Biochemist: The target is a carrier domain-containing protein from Bacillota, or one domain of it, paired with a 72-residue minibinder.

Target sequence: MLDELYGIIAEVCYFEKEEMHPALSVADDLAVSSVMIVEMIAMIETRLGFNVEEQVDELISCETLGEMTALVARLGKAYAAAQAMSGR

Starting binder: SLWDLLSPEERRAIDRAEREPPMQKLGELAERYLSLLEALRNASGEDREEVSRKFEEAKREVKAYVPEIHAQ

The predicted pose of the binder on its target:
Amino acid sequence: MLDELYGIIAEVCYFEKEEMHPALSVADDLAVSSVMIVEMIAMIETRLGFNVEEQVDELISCETLGEMTALVARLGKAYAAAQAMSGR
Amino acid sequence: SLWDLLSPEERRAIDRAEREPPMQKLGELAERYLSLLEALRNASGEDREEVSRKFEEAKREVKAYVPEIHAQ
């Protein structure tokens, strides 16, 4: 999960995946805009299979890459748990 | 070469400039997506179904366009 998230975010931000670490500032280092957050949401859904659009404001408010990836990972776990319950 | 003399930040600025036309289009689609997502959060009663349909359309447009920017 984390490795895939770093790949997605690096691609959106024009970073190398090897440059990604949790202390990077979303605003100051990655220069993430709201358009880029929408791009990330679409890529997460296409590549990882879950939807985080309801948390777009929380994603925009993340201060660090570590905070952003932790939020997305938590949402992915919640989705997987919900699917397991409904899919029986 | 001049590329090798650039900082990582300067290289990224060049990459962003090269992608500006498709990112302008994505920006338009994303603004509509975000506007409709906010409208859906605030919608009630009679409005909600129509706002939801418009939001789903905006979402489909974003999802269709993003792979074109990143396609191989």

Where do they meet?

Structural biologist: On a mostly helical, acidic surface with a hydrophobic patch at target Val35 and Val38. Binder helix 1 runs from the target's Tyr14 loop across that patch to Asp57, while helix 2 faces target Glu39, Met43, Glu45 and Glu53. All structures and effects on binding here are computational predictions, not measurements.

Biochemist: The starting binder is our reference until something beats it. What does the first step, Glu31Asp/Leu37Pro, do?

Structural biologist: Predicted affinity falls sharply. Binder position 31 has no stable contact either way, but Leu37 rests against target Val56. Proline loses that, and binder Arg41 lets go of target Glu54 and Asp57, plausibly because proline distorts helix 1.

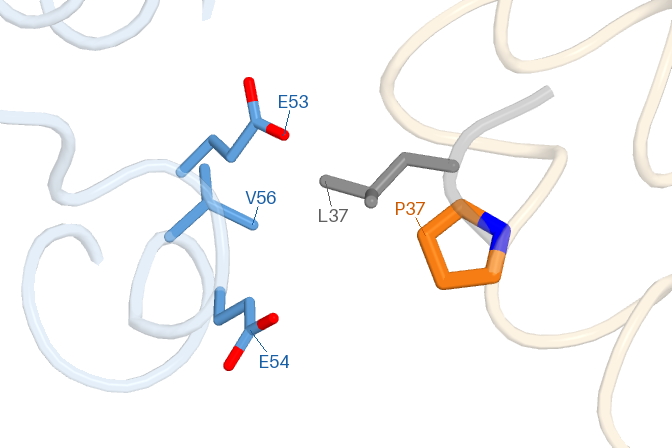
Leu37Pro near target Glu53, Glu54 and Val56, with the old side chain gray, the new one orange and target residues blue. Dashes in these pictures mark polar contacts in a single prediction; a bond that most other predictions lack is treated as absent in the text.

Biochemist: And Phe55Tyr/Lys59Gly/Lys63Asn/Val66Gln, on helix 2?

Structural biologist: Computed binding goes far down, and the binder cannot be placed reliably. The lysines formed salt bridges to target Glu45, Lys59 also to Glu53, while Val66 met target Met43. Lost charge pairing and a helix-loosening glycine could both contribute.

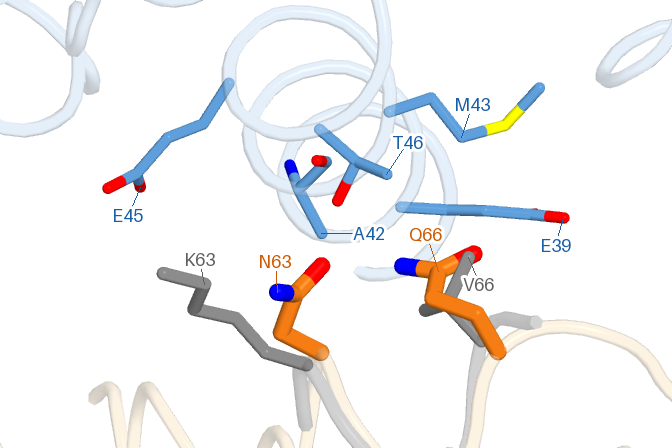
Lys63Asn and Val66Gln laid onto the reference pose, near target Glu39, Met43 and Glu45.

Biochemist: What about Arg12Lys/Arg19Leu?

Structural biologist: Predicted affinity is lower. Both helix 1 arginines lie against target Tyr14, and Arg12 also reaches target Phe15 and Glu19. Neither replacement keeps a stable contact, and binder Asp15 and Arg16 leave Tyr14 too, suggesting that this end loosens.

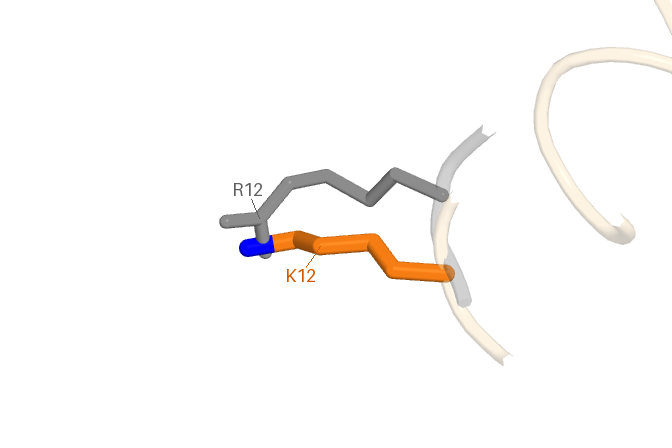
Arg12Lys, with the old binder laid onto the new pose and no target residue close enough to draw.

Biochemist: How does Asp15Lys/Lys63His fare?

Structural biologist: Predicted affinity rises, making this the reference. Lys15 stays against target Tyr14 and adds a salt bridge to Glu16. His63 trades a salt bridge with target Glu45 for packing against Ala42 and Glu45. A positive charge probably suits the acidic loop better than aspartate, though neither substitution is tested alone.

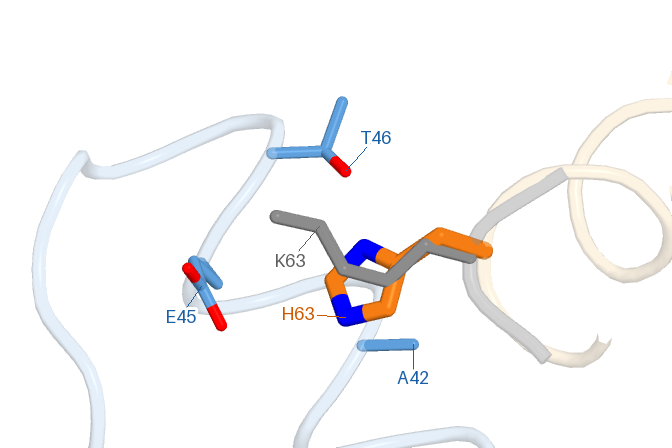
Lys63His beside target Ala42, Glu45 and Thr46.

Biochemist: What follows from Lys15Met/Ala30Thr?

Structural biologist: Computed binding goes down. Methionine still meets target Tyr14 but cannot pair with Glu16. Thr30 touches target Val35 and Val38 as alanine did, yet binder Leu37 loses target Val56 and binder Val62 loses Val38. The missing charge or the added bulk may be responsible.

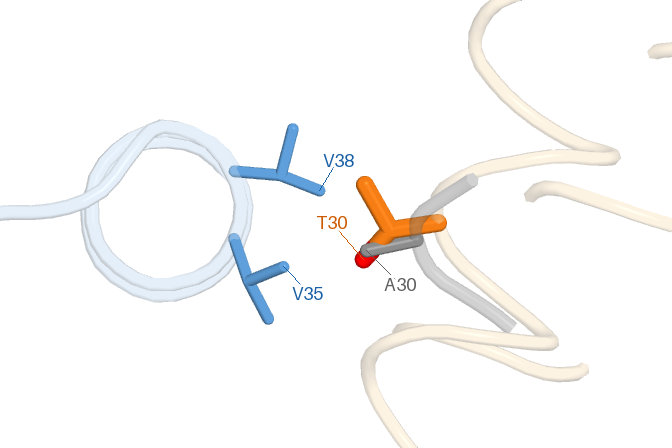
Ala30Thr facing target Val35 and Val38.

Biochemist: And Arg16Thr/Leu34Met/Phe55Ala/Val62Ala?

Structural biologist: That is expected to reduce affinity greatly, with no dependable bound arrangement. In the reference, Arg16 contacts target Tyr14, Leu34 and Val62 meet target Val38, and Phe55 leans on target Glu53. The alanines presumably strip packing from helix 2, but individual effects are unresolved.

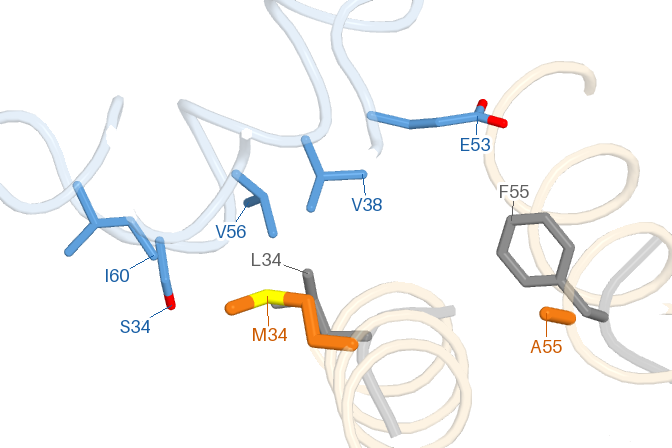
Leu34Met and Phe55Ala with target Val38, Glu53 and Val56.

Biochemist: What does Leu26Ala/Ala30Leu do?

Structural biologist: Predicted affinity is far lower, and the binder's placement becomes uncertain. Both positions face target Val35 from helix 1. Swapping large and small preserves composition, but probably leaves a hollow at 26 and crowds the target's valines at 30.

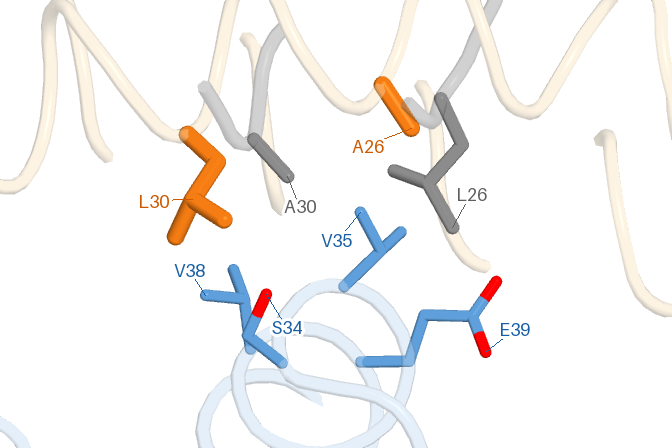
Leu26Ala and Ala30Leu around target Val35, Val38 and Glu39.

Biochemist: How about Leu26Phe/His63Thr?

Structural biologist: Computed binding goes up, and this becomes the reference. Phe26 retains leucine's contacts with target Val35 and Glu39 and extends to Val38, whereas Thr63 only grazes target Ala42 and Thr46. Fuller coverage of the hydrophobic patch is a likely explanation, although the substitutions arrive together.

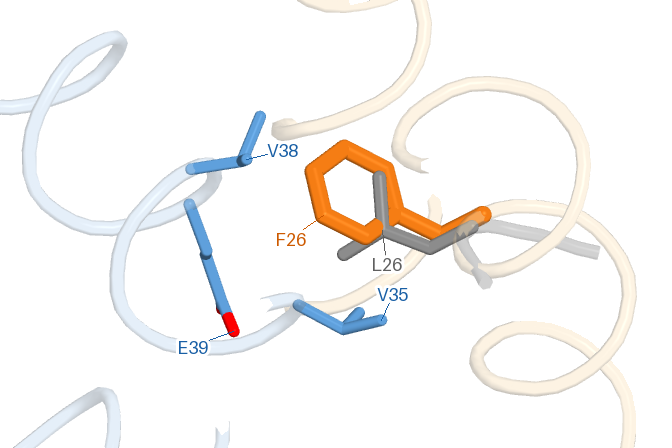
Leu26Phe beside target Val35, Val38 and Glu39.

Biochemist: What happens with Arg12Val/Ala30Met?

Structural biologist: Predicted affinity falls steeply, and no trustworthy complex emerges. Valine cannot reproduce Arg12's salt bridge to target Glu19, and methionine needs more room against the target's valines. Like the threonine and leucine variants, this hints that binder position 30 is a tight fit.

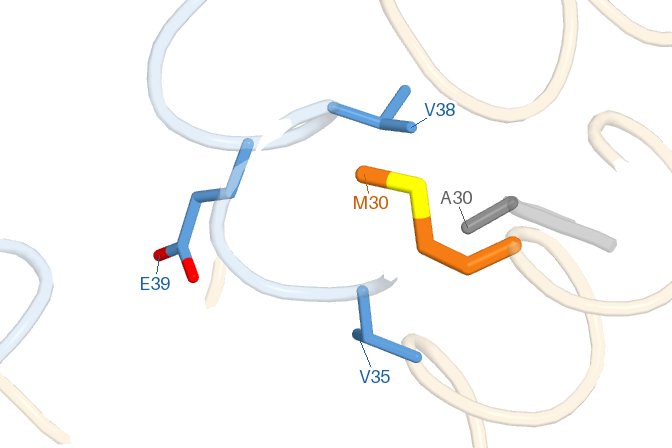
Ala30Met near target Val35, Val38 and Glu39.

Biochemist: And Phe26Leu/Arg48Ala/Ser52Ala/His70Asn?

Structural biologist: Computed binding goes down a long way. Leu26 falls short of target Val38, and Asn70 lacks histidine's hydrogen bond to target Glu39 and its contact with Glu11. Binder positions 48 and 52 have no persistent target contact, so the changes at 26 and 70 seem likelier causes.

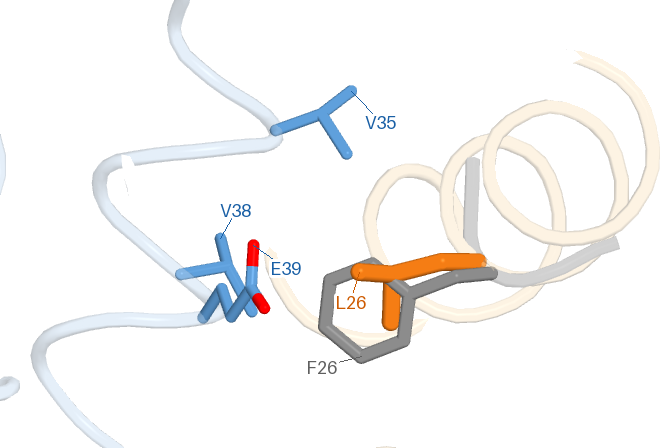
Phe26Leu with target Val35, Val38 and Glu39.

Biochemist: What about Arg19Ile/Met23Tyr, on helix 1?

Structural biologist: Predicted affinity is much lower. Yet Ile19 still meets target Tyr14, and Tyr23 lies against target Val35 and hydrogen-bonds to Glu39, both of which methionine only brushed. The contacts do not explain this result.

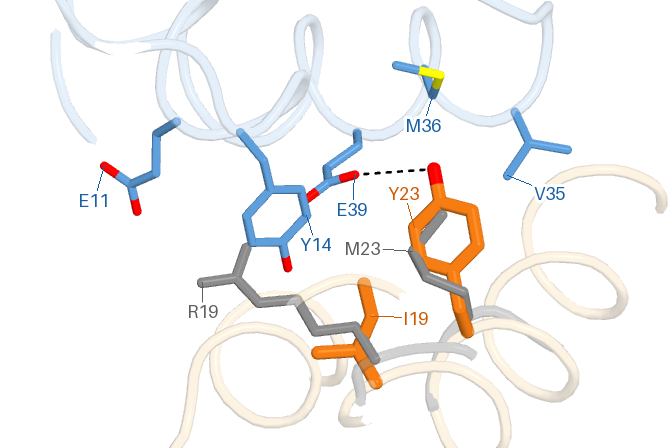
Arg19Ile and Met23Tyr near target Tyr14, Val35 and Glu39.

Biochemist: Where does Phe26Asn/Tyr33Asp lead?

Structural biologist: It is expected to reduce affinity severely, leaving the binding geometry unresolved. Both rings covered target Val38, and Tyr33 hydrogen-bonded to target Glu53. Small polar replacements probably uncover the patch, and aspartate may repel that glutamate.

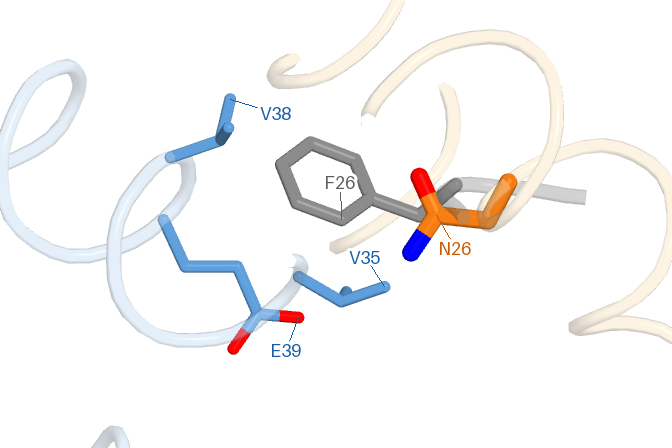
Phe26Asn near target Val35, Val38 and Glu39.

Biochemist: And the step with Phe26Gln/Ile69Leu?

Structural biologist: Predicted affinity falls heavily. Gln26 keeps target Glu39 but loses both valines, while binder position 69 only skims Glu39 before and after. That points toward lost hydrophobic contact at 26, which new hydrogen bonds from binder Arg16 to the target backbone apparently cannot offset.

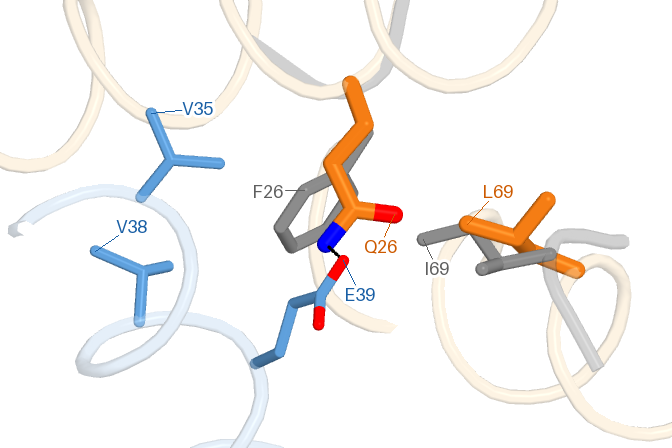
Phe26Gln and Ile69Leu with target Val35, Val38 and Glu39.

Biochemist: How does Arg12Lys/Lys59Ala compare with the reference?

Structural biologist: Its predicted affinity is lower. Here Lys12 preserves arginine's contacts, including the salt bridge to target Glu19. Ala59, however, gives up the bridges to target Glu45 and Glu53, so that missing charge is the more plausible cause.

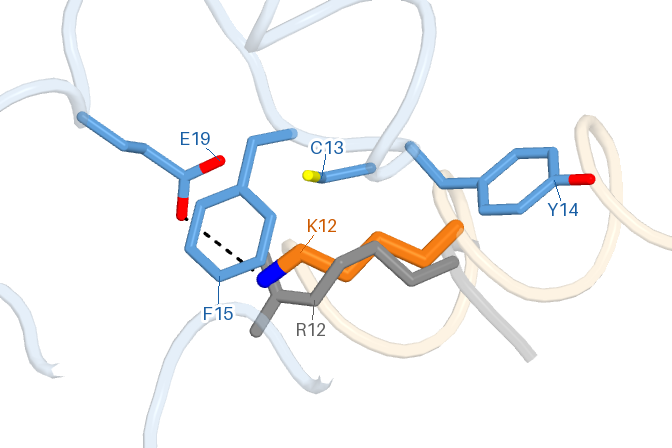
Arg12Lys beside target Tyr14, Phe15 and Glu19.

Biochemist: What does Phe26Lys/Arg41Asn give?

Structural biologist: Computed binding goes down sharply. Lys26 retains only target Val35. Asn41 still hydrogen-bonds to the target backbone but loses the salt bridge to Asp57, and binder Lys59 separates from target Glu45. Even on an acidic target, positive charge seems useful only in particular places.

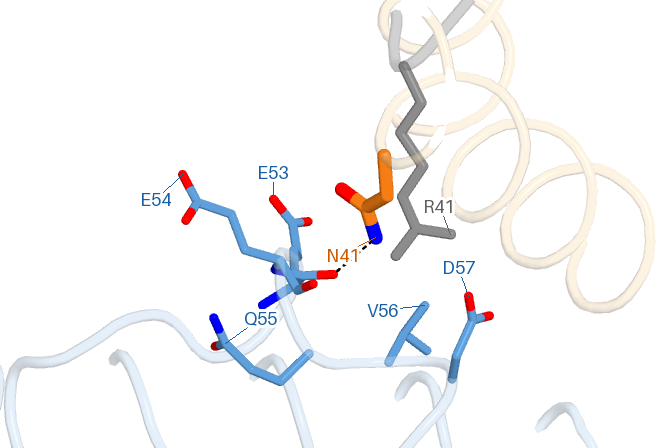
Arg41Asn near target Glu53, Glu54 and Asp57.

Biochemist: And Arg16Tyr/Tyr33Lys/Leu34Gln/His70Ile?

Structural biologist: Predicted affinity is far lower, without a credible bound structure. Tyr33 and Leu34 both covered target Val38, and their replacements are more polar. Isoleucine also cannot supply His70's hydrogen bond to target Glu39. Any of the substitutions could contribute.

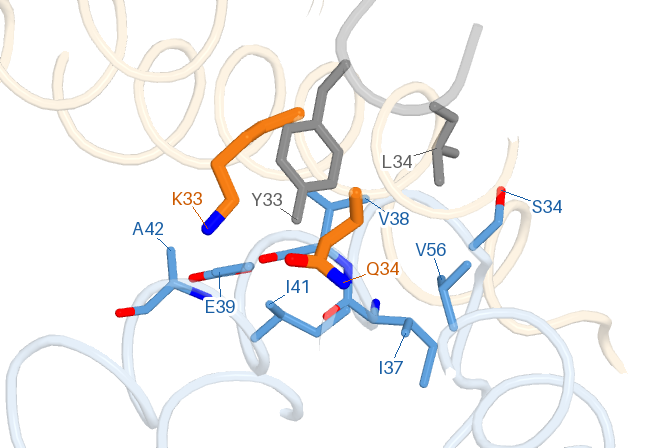
Tyr33Lys and Leu34Gln laid onto the reference pose, near target Ser34, Val38 and Val56.

Biochemist: What about Arg19Lys/Ser44Gly/Asp47Glu/Thr63His?

Structural biologist: This step is expected to enhance affinity and becomes the reference. His63 nestles against target Ala42 and hydrogen-bonds to Glu45, where threonine made only glancing contacts. Lys19 stays on target Tyr14, while binder Gly44 in the loop and Glu47 on helix 2 make no lasting target contact. Histidine is the likeliest contributor, though it is not isolated.

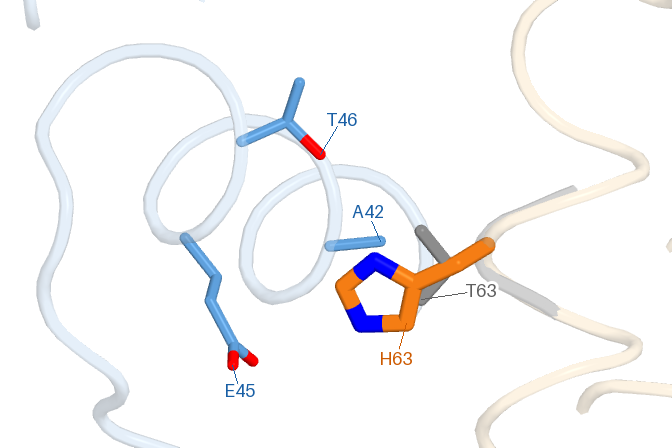
Thr63His beside target Ala42, Glu45 and Thr46.

Biochemist: Which design is best overall?

Structural biologist: That one, with much higher predicted affinity than the start. It carries Asp15Lys/Arg19Lys/Leu26Phe/Ser44Gly/Asp47Glu/Lys63His.

Final binder: SLWDLLSPEERRAIKRAEKEPPMQKFGELAERYLSLLEALRNAGGEEREEVSRKFEEAKREVHAYVPEIHAQ

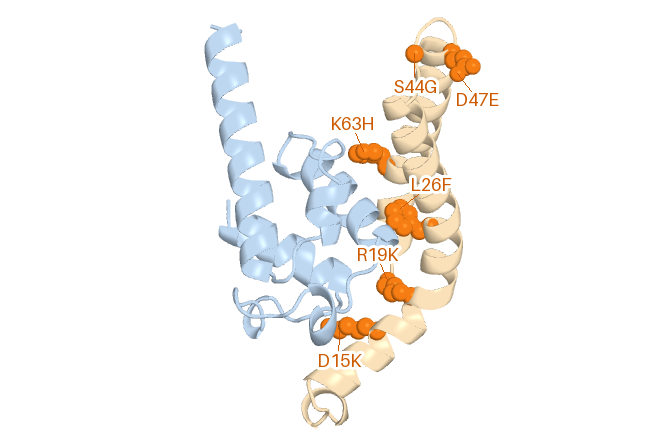
The final complex, with the target pale blue, the binder pale orange and side chains that differ from the start as orange spheres.

Biochemist: So what does this target want from a binder?

Structural biologist: The predictions favor a hydrophobic center bordered by positive charges, though each position's role is inferred from combined substitutions. Over target Val35 and Val38, they favor binder Phe26 and a small Ala30, supported by Tyr33, Leu34 and Val62. Binder Leu37, Phe55 and Val66 extend the packing.

Around that center, long basic side chains at binder positions 12, 15, 16 and 19 lie against target Tyr14, with 12 and 15 pairing with target Glu19 and Glu16. Binder Arg41 pairs with target Asp57, and binder Lys59 with target Glu45 and Glu53. Histidines at binder positions 63 and 70 hydrogen-bond to target Glu45 and Glu39.

In the binder, the predictions argue against small or polar residues at 26, bulk at 30, losing the ring at 33, proline within helix 1, and removing the charges that meet the target's acidic rim.